Researcher: The target is the gliding motility-associated protein GldM C-terminal domain-containing protein from Cytophagales.

Target sequence: MKNTLITALLVCASSAIGWSQQTFSHCSAAFLGNKMIVDQYTTKGKCIVPATATGELTVNTVELSSTKSKAVESIPFMVAIRDKNSQTLTRYSKAEVKRVNIRNVLAKCRKGDHIVLLTVGNQYALPHNEILVR

Starting minibinder sequence: NEEEKKEAESDDKFNDAVVKVYQKVTEAKSADEARKALEKFFIEQMKAVKGFSPKYRRKIETKSKQLIQSMINNFEKKTGSKVDFEFPPQ

Co-folded model of the target and the binder:
């Protein structure tokens, strides 16, 4: 009984540390205009855009609170597209960008594909980096 | 100039390699498979920049290390498995 409780606590602590905002030095999220794309900044968050979406796609560091997540600073990212059928990634952006018009990316997507965002050369975590095109 | 041109070409190849290793890590069936893909990526990038200035080599090394840590964090979060990674000696 004691060994089982200790094992369970260690597993839970590792899982919580690995997924909480506290395991990331800095948290970031994808935004469309001024709205965070993921519906909640948790493991249950859904990161989805309609195929008809418009606006400026950015990645920003965030301040998370019990009521609201606030964009603080834009950071550079690369864009790739994951094909829904093959799961193969194809690079979209030539280099890191600070922003991209989401319609230009969606023109290369089908419903069911994912827009994949990769931050390179910084310490920010982007846990919701794959956006489902619905 | 020619140095900037070579660095731009190297940046393009690096960015392709980043997408490729990300795909390998997301497809990995185990922490060992993810670790091996990331080790290979690091070794290949350090070899690829050997003929470049110390400043450029440090840039690519720093980006590689940060990327690898980010991908490990994401893999561990998705799978619950720990990646036992140590940077290979240069």
């Amino acid at each position: 009984m004691k060994n089982t409780l200790i094992t369970a606590l260690l597993v839970c602590a590792s899982s919580a540390i690995g997924w909480s905002q506290q395991t990331f030095s800095h948290c970031s999220a994808a935004f469309l205009g001024n709205k965070m794309i993921v519906d909640q900044y948790t493991t249950k968050g859904k990161c989805i855009v309609p195929a008809t979406a418009t606006g400026e796609l950015t990645v920003n560091t965030v301040e998370l609170s019990s009521t609201k997540s606030k964009a603080v600073e834009s950071i550079p990212f690369m864009v790739a597209i994951r094909d829904k059928n093959s799961q193969t990634l194809t690079r979209y952006s030539k280099a890191e960008v600070k922003r991209v018009n989401i319609r230009n990316v969606l023109a290369k997507c089908r419903k069911g594909d994912h827009i994949v965002l990769l931050t390179v050369g910084n310490q920010y975590a982007l846990p919701h980096n794959e956006i489902l095109v619905r | 100039n020619e140095e900037e041109k070579k660095e731009a070409e190297s940046d393009d190849k690096f960015n392709d390699a980043v997408v490729k290793v990300y795909q390998k890590v997301t497809e990995a069936k185990s922490a060992d498979e993810a670790r091996k893909a990331l080790e290979k990526f690091f070794i290949e990038q350090m070899k690829a920049v050997k003929g470049f200035s110390p400043k450029y080599r440090r840039k690519i090394e720093t980006k590689s290390k940060q990327l690898i840590q980010s991908m490990i964090n994401n893999f561990e979060k998705k799978t619950g498995s720990k990646v036992d990674f140590e940077f290979p000696p240069q």

Modeller: All structures and outcomes here are computed predictions, with no experimental check.

Researcher: What does phenylalanine in place of Gln66, on the binder's helix 3, do?

Modeller: It is expected to reduce affinity. Gln66 lies against the target's Gly121 and Gln123 and hydrogen-bonds to the backbone of Asn122. Phenylalanine covers the same stretch but cannot make that bond, which may explain the cost. The binder's Gln23 also loses its hydrogen bond to the backbone of target Gln87.

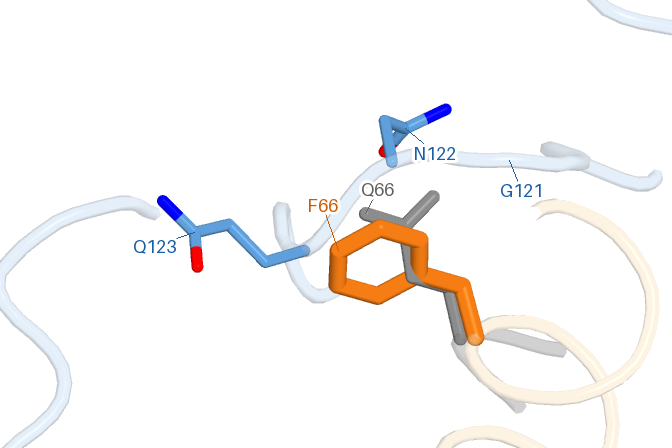
Phenylalanine (orange) in place of Gln66 (gray), with the target's Gly121, Asn122 and Gln123 in blue. Dashes in these pictures mark polar contacts in a single prediction; the text goes by what most predictions agree on, which may be fewer bonds.

Researcher: And arginine in place of Asp16, on helix 1?

Modeller: Predicted affinity falls sharply. Asp16 forms a salt bridge with the target's Arg91, and with arginine there the binder can no longer be placed reliably. The likely reason is that an attraction between opposite charges becomes a repulsion.

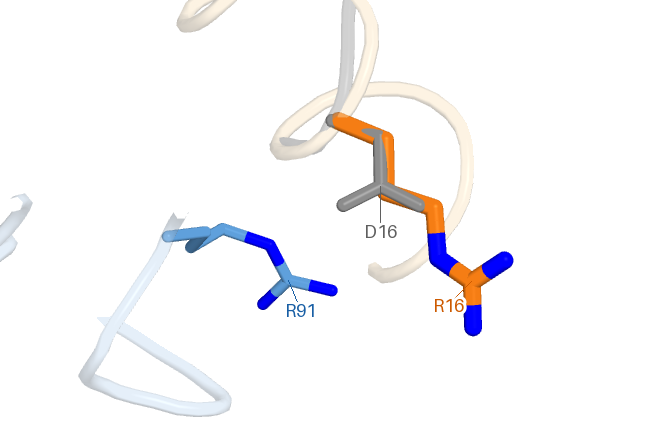
Arginine in place of Asp16, overlaid on the earlier design's pose, with target Arg91.

Researcher: What about glutamate in place of the neighbouring Asn15?

Modeller: That variant is predicted to bind much more weakly. Asn15 rests against the target's Met78 and Arg91. Glutamate keeps those contacts and adds a salt bridge to Arg91, while the binder's Asp12 gains a backbone hydrogen bond to the same arginine. These apparent gains don't explain the result.

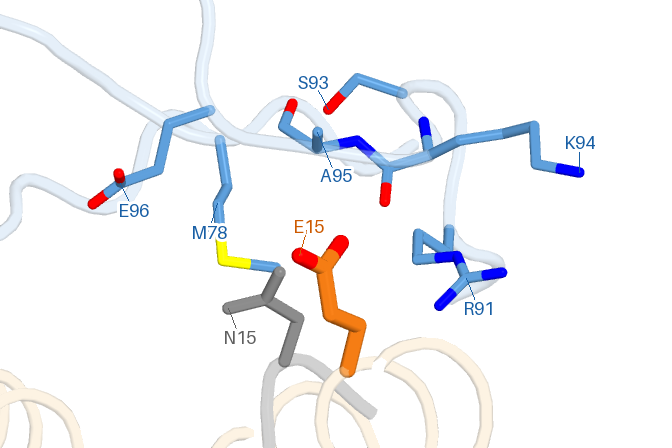
Glutamate in place of Asn15, with target Met78, Arg91 and Ser93 through Glu96.

Researcher: How does tyrosine in place of Asp16 fare?

Modeller: It underperforms badly in silico. No trustworthy arrangement of the complex emerges, so tyrosine's contacts are unknown. A bulky, neutral ring cannot reproduce aspartate's salt bridge with the target's Arg91, which suggests that losing the negative charge is costly even without reversing it.

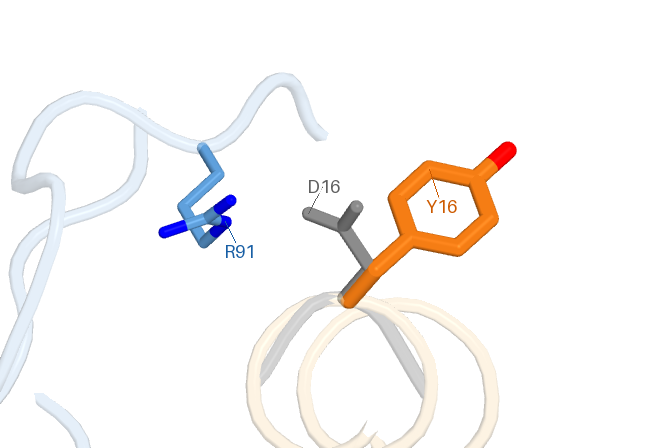
Tyrosine in place of Asp16, overlaid on the earlier design's pose, with target Arg91.

Researcher: On helix 3, what happens with methionine in place of Lys63?

Modeller: The substitution is predicted to be strongly deleterious. Lys63 leans on the target's Val120, whereas the variant has no dependable docking position. Methionine is similarly long and flexible but uncharged, so lysine's charge may matter, perhaps because the target's Glu96 is nearby.

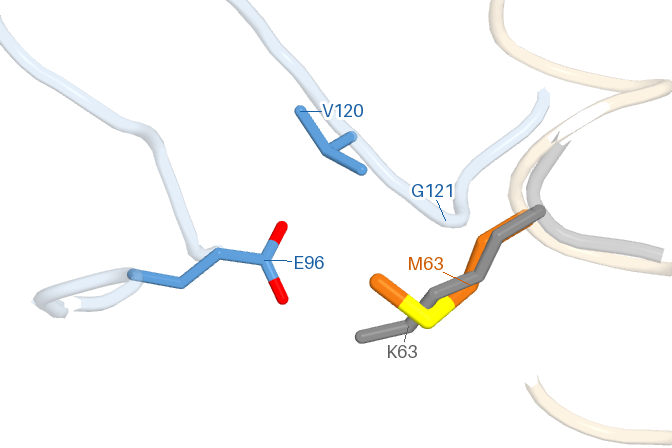
Methionine in place of Lys63, with target Glu96, Val120 and Gly121.

Researcher: And phenylalanine in place of Lys63?

Modeller: Predicted affinity again falls steeply, and the binder's placement is uncertain. Lysine's contact with the target's Val120 makes the site look hydrophobic, yet neither a flexible nor an aromatic nonpolar side chain stands in for it. Nonpolar contact is probably only part of its role.

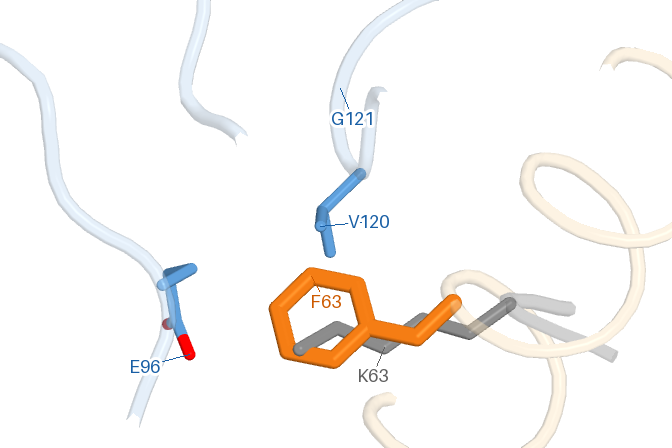
Phenylalanine in place of Lys63, with target Glu96, Val120 and Gly121.

Researcher: What comes of glutamate in place of Asp12, on helix 1?

Modeller: It is expected to reduce affinity. Either acid forms a salt bridge with the target's Arg91, so the contacts don't account for the difference. Glutamate's extra methylene might make the geometry less comfortable or add flexibility that is lost on binding.

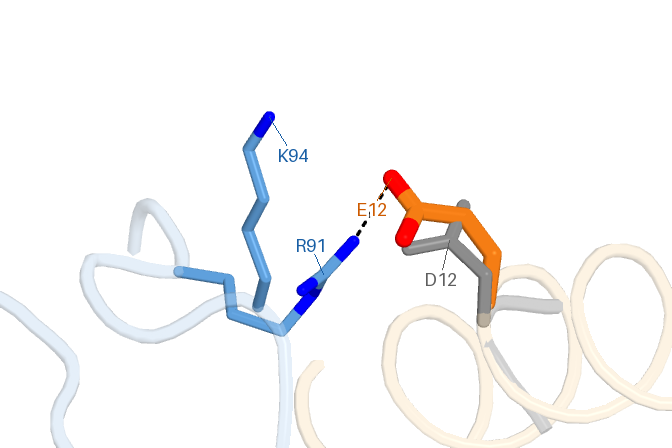
Glutamate in place of Asp12, with target Arg91 and Lys94.

Researcher: Further along that helix, what about leucine in place of Gln23?

Modeller: The design is predicted to bind more weakly. Gln23 meets a target strand, touching Thr88 and Leu89 and hydrogen-bonding to the backbone of Gln87 and Leu89. Leucine retains only the contact with Leu89. Its branched, nonpolar bulk may sit poorly beside the strand's polar backbone.

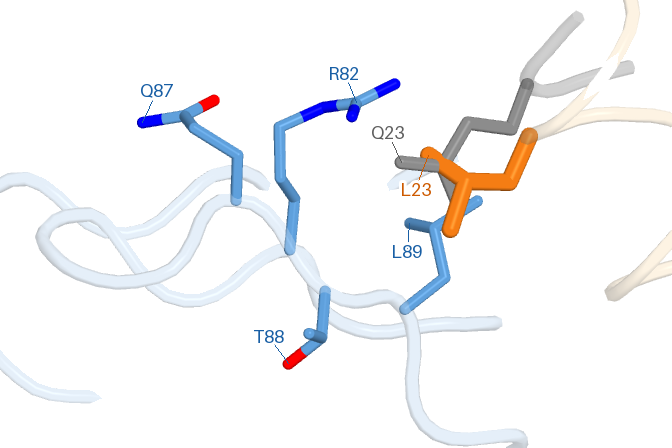
Leucine in place of Gln23, with target Arg82, Gln87, Thr88 and Leu89.

Researcher: The next step puts glutamine in place of Tyr22, also on helix 1. What follows?

Modeller: Predicted affinity falls. Tyrosine lies across the target's Leu89, Val116 and Leu118 and hydrogen-bonds to Asn129 and Glu130. Glutamine keeps only the leucine contacts, and the binder's Val18 loses touch with target Met78. The site seems to suit a large ring with a polar tip.

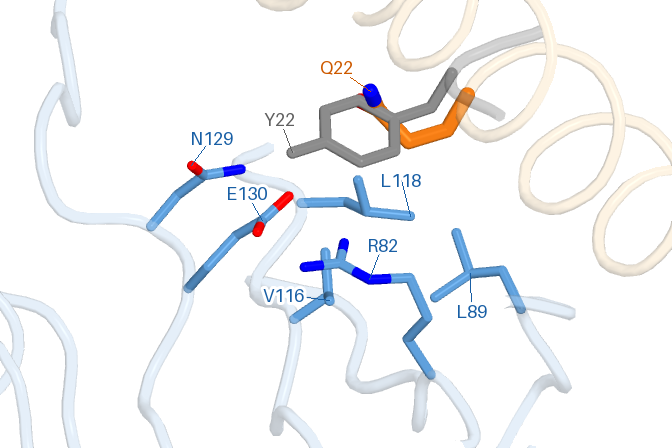
Glutamine in place of Tyr22, with target Leu89, Val116, Leu118, Asn129 and Glu130.

Researcher: How about isoleucine in place of Gln66?

Modeller: It underperforms the starting design in silico. Like phenylalanine, isoleucine contacts the target's Gly121, Asn122 and Gln123 without glutamine's hydrogen bond to the Asn122 backbone. With differently shaped nonpolar residues both losing ground, this loop appears to prefer a polar partner.

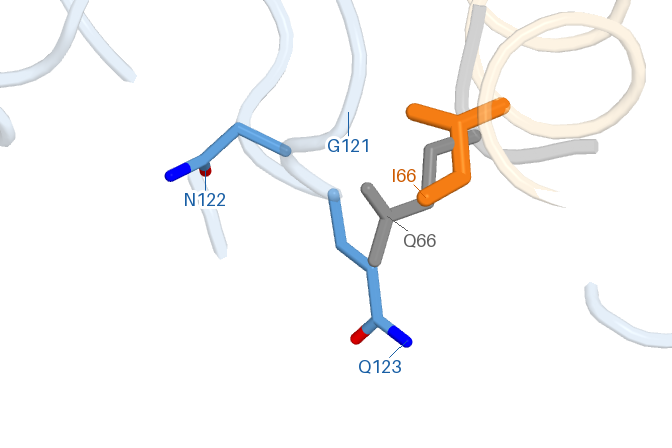
Isoleucine in place of Gln66, with target Gly121, Asn122 and Gln123.

Researcher: And alanine in place of Gln23?

Modeller: That is predicted to be roughly neutral, and it isn't carried forward. Alanine only grazes the target's Leu89, giving up the Thr88 contact and the hydrogen bonds to the strand's backbone. Those bonds therefore seem dispensable, and leucine's penalty more likely reflects its own fit.

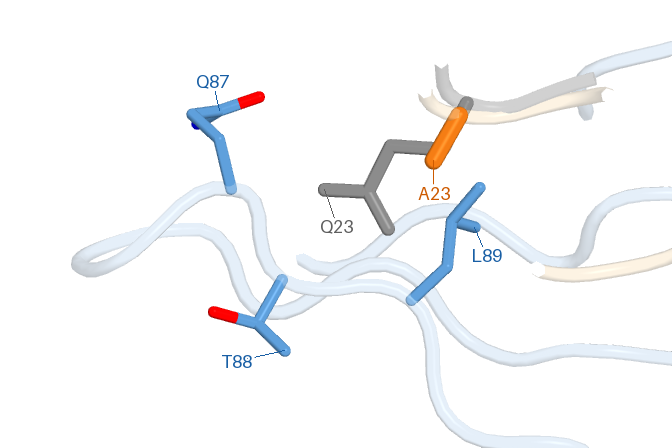
Alanine in place of Gln23, with target Gln87, Thr88 and Leu89.

Researcher: What does glutamine in place of Asp16 do?

Modeller: It is expected to reduce affinity greatly. The salt bridge with the target's Arg91 gives way to a glancing contact. The binder's Asn15 also comes away from Arg91, although Asp12 gains a backbone hydrogen bond to it. Alongside arginine and tyrosine, this suggests that position 16 needs the negative charge and that polarity is not enough.

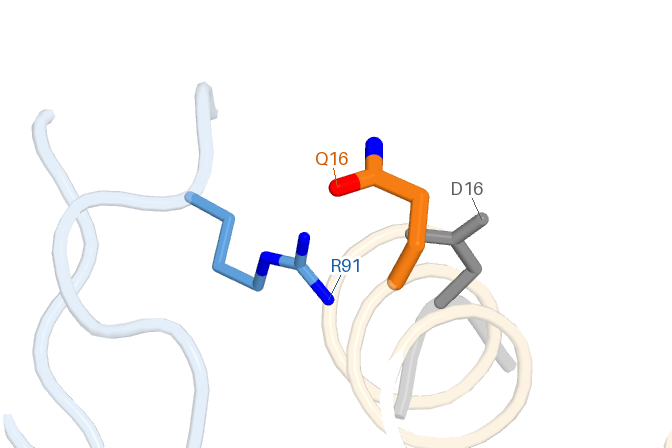
Glutamine in place of Asp16, with target Arg91.

Researcher: What about arginine in place of Tyr22?

Modeller: This variant is predicted to bind more weakly. Arginine still touches the target's Leu89 and Leu118 and hydrogen-bonds to Asn129. It also forms a salt bridge with Glu130 and bonds to the Leu117 backbone, but loses Val116, as glutamine does. Extra polar links apparently cannot replace the ring's fit on this hydrophobic patch.

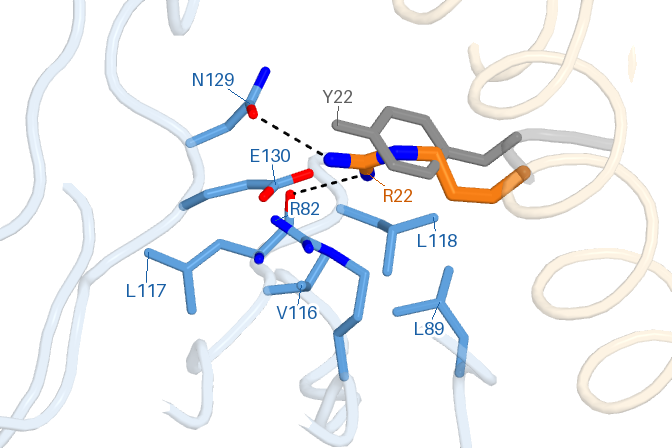
Arginine in place of Tyr22, with target Leu89, Val116 through Leu118, Asn129 and Glu130.

Researcher: On helix 3, how does phenylalanine in place of Lys77 fare?

Modeller: Predicted affinity rises, and this variant replaces the starting design as the current lead. Lysine lies against the target's Trp19 and Pro127. Phenylalanine keeps Pro127, leaves Trp19 and picks up Thr43 and His128, plausibly because a flat ring fits these loops better than a flexible, charged chain. Elsewhere, the binder's Thr26 gains a hydrogen bond to target Arg82, while binder Gln23 loses contact with target Thr88.

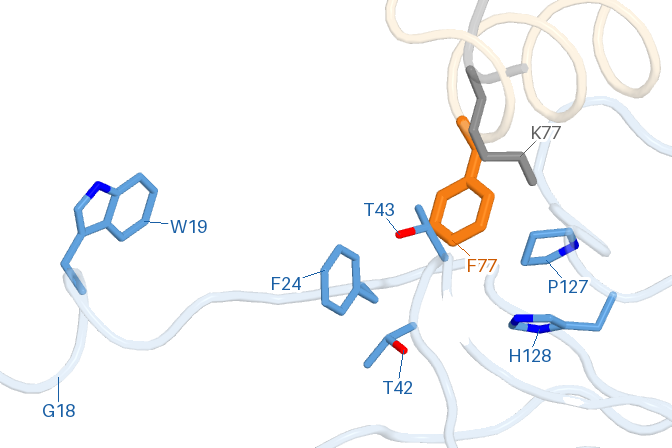
Phenylalanine in place of Lys77, with target Trp19, Thr43, Pro127 and His128.

Researcher: And alanine in place of Val18, on helix 1?

Modeller: It underperforms the current lead in silico. Valine sits against the target's Met78, whereas alanine only brushes Met78 and Leu118. Removing valine's methyl groups probably leaves this hydrophobic spot underfilled, so Val18 stays.

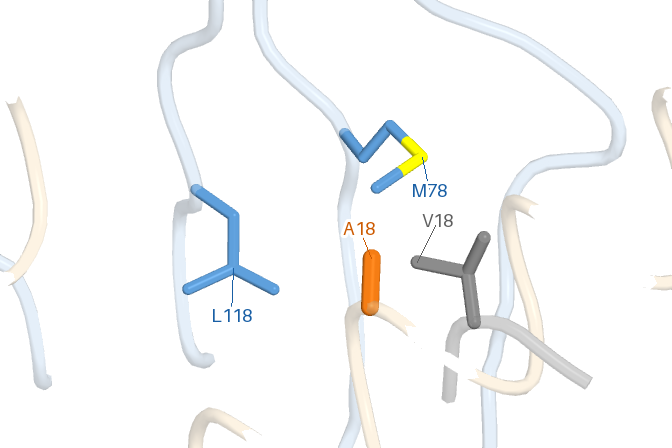
Alanine in place of Val18, with target Met78 and Leu118.

Researcher: What happens with lysine in place of Gln69, on helix 3?

Modeller: Predicted affinity is essentially unchanged, and the current lead keeps its glutamine. Gln69 touches the target's Asn122, while lysine makes only faint contact with the target's Gln123. This position seems to contribute little with either residue.

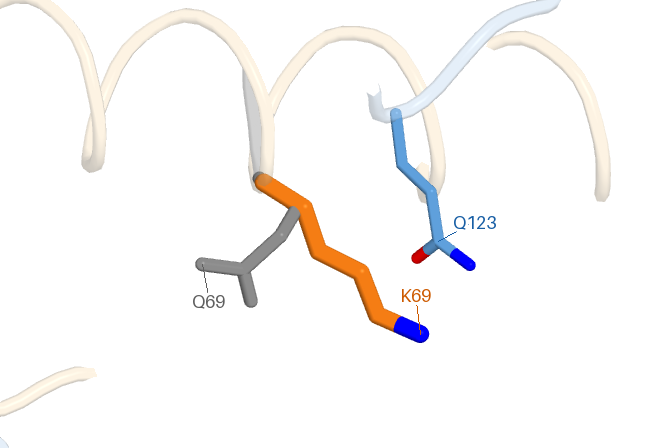
Lysine in place of Gln69, with the old binder overlaid on the new pose, beside target Gln123.

Researcher: What about tyrosine in place of Leu67, on the same helix?

Modeller: It is expected to enhance affinity, and it joins Phe77 in the current lead. Leucine contacts just the target's Val120. Tyrosine extends that to Met78, Leu118 and Thr119 and hydrogen-bonds to Glu96, so it probably helps by covering more nonpolar surface while giving its hydroxyl a partner. The binder also shifts on the target, and its Gln23 regains contact with target Thr88, so the benefit may not be entirely local.

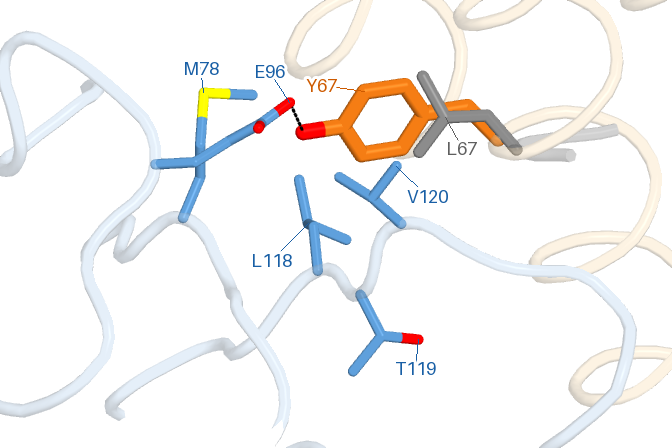
Tyrosine in place of Leu67, with target Met78, Glu96, Leu118, Thr119 and Val120.

Researcher: Which design comes out best overall?

Modeller: The one with phenylalanine in place of Lys77 and tyrosine in place of Leu67. It is predicted to bind far more tightly than the starting design, and its interface is modelled with confidence.

Final sequence: NEEEKKEAESDDKFNDAVVKVYQKVTEAKSADEARKALEKFFIEQMKAVKGFSPKYRRKIETKSKQYIQSMINNFEFKTGSKVDFEFPPQ

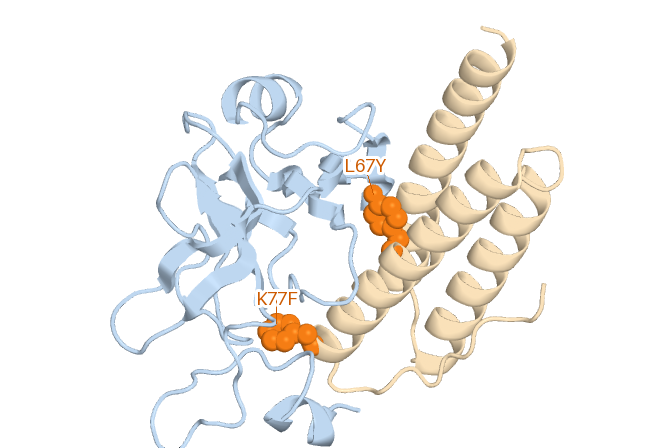
The whole final complex, with the target pale blue, the binder pale orange and the side chains that differ from the start as orange spheres.

Researcher: So what does this target want from a binder?

Modeller: On helix 1, the predictions favor short acidic side chains at positions 12 and 16, paired with the target's Arg91, and a neutral asparagine at 15. Val18 and the unvaried Val19 supply nonpolar contact with the target's strands, while Tyr22 spans the target's Leu89, Val116 and Leu118 and reaches polar partners beyond them.

On helix 3, they favor aromatic residues at 67 and 77: tyrosine between the target's Met78, Val120 and Glu96, and phenylalanine beside its Pro127 and His128. They also favor keeping the binder's Lys63, which forms a salt bridge with target Glu96 in the final complex, and Gln66, although that residue now rests on target Val120 without its earlier hydrogen bond.

Alanine at 23 and lysine at 69 look tolerable. The predictions weigh most heavily against replacing Asp16, making position 63 nonpolar or putting glutamate at 15. They also disfavor glutamate at 12, alanine at 18, loss of the ring at 22, leucine at 23 and nonpolar residues at 66. As positions 15 and 22 show, an added salt bridge need not raise predicted affinity.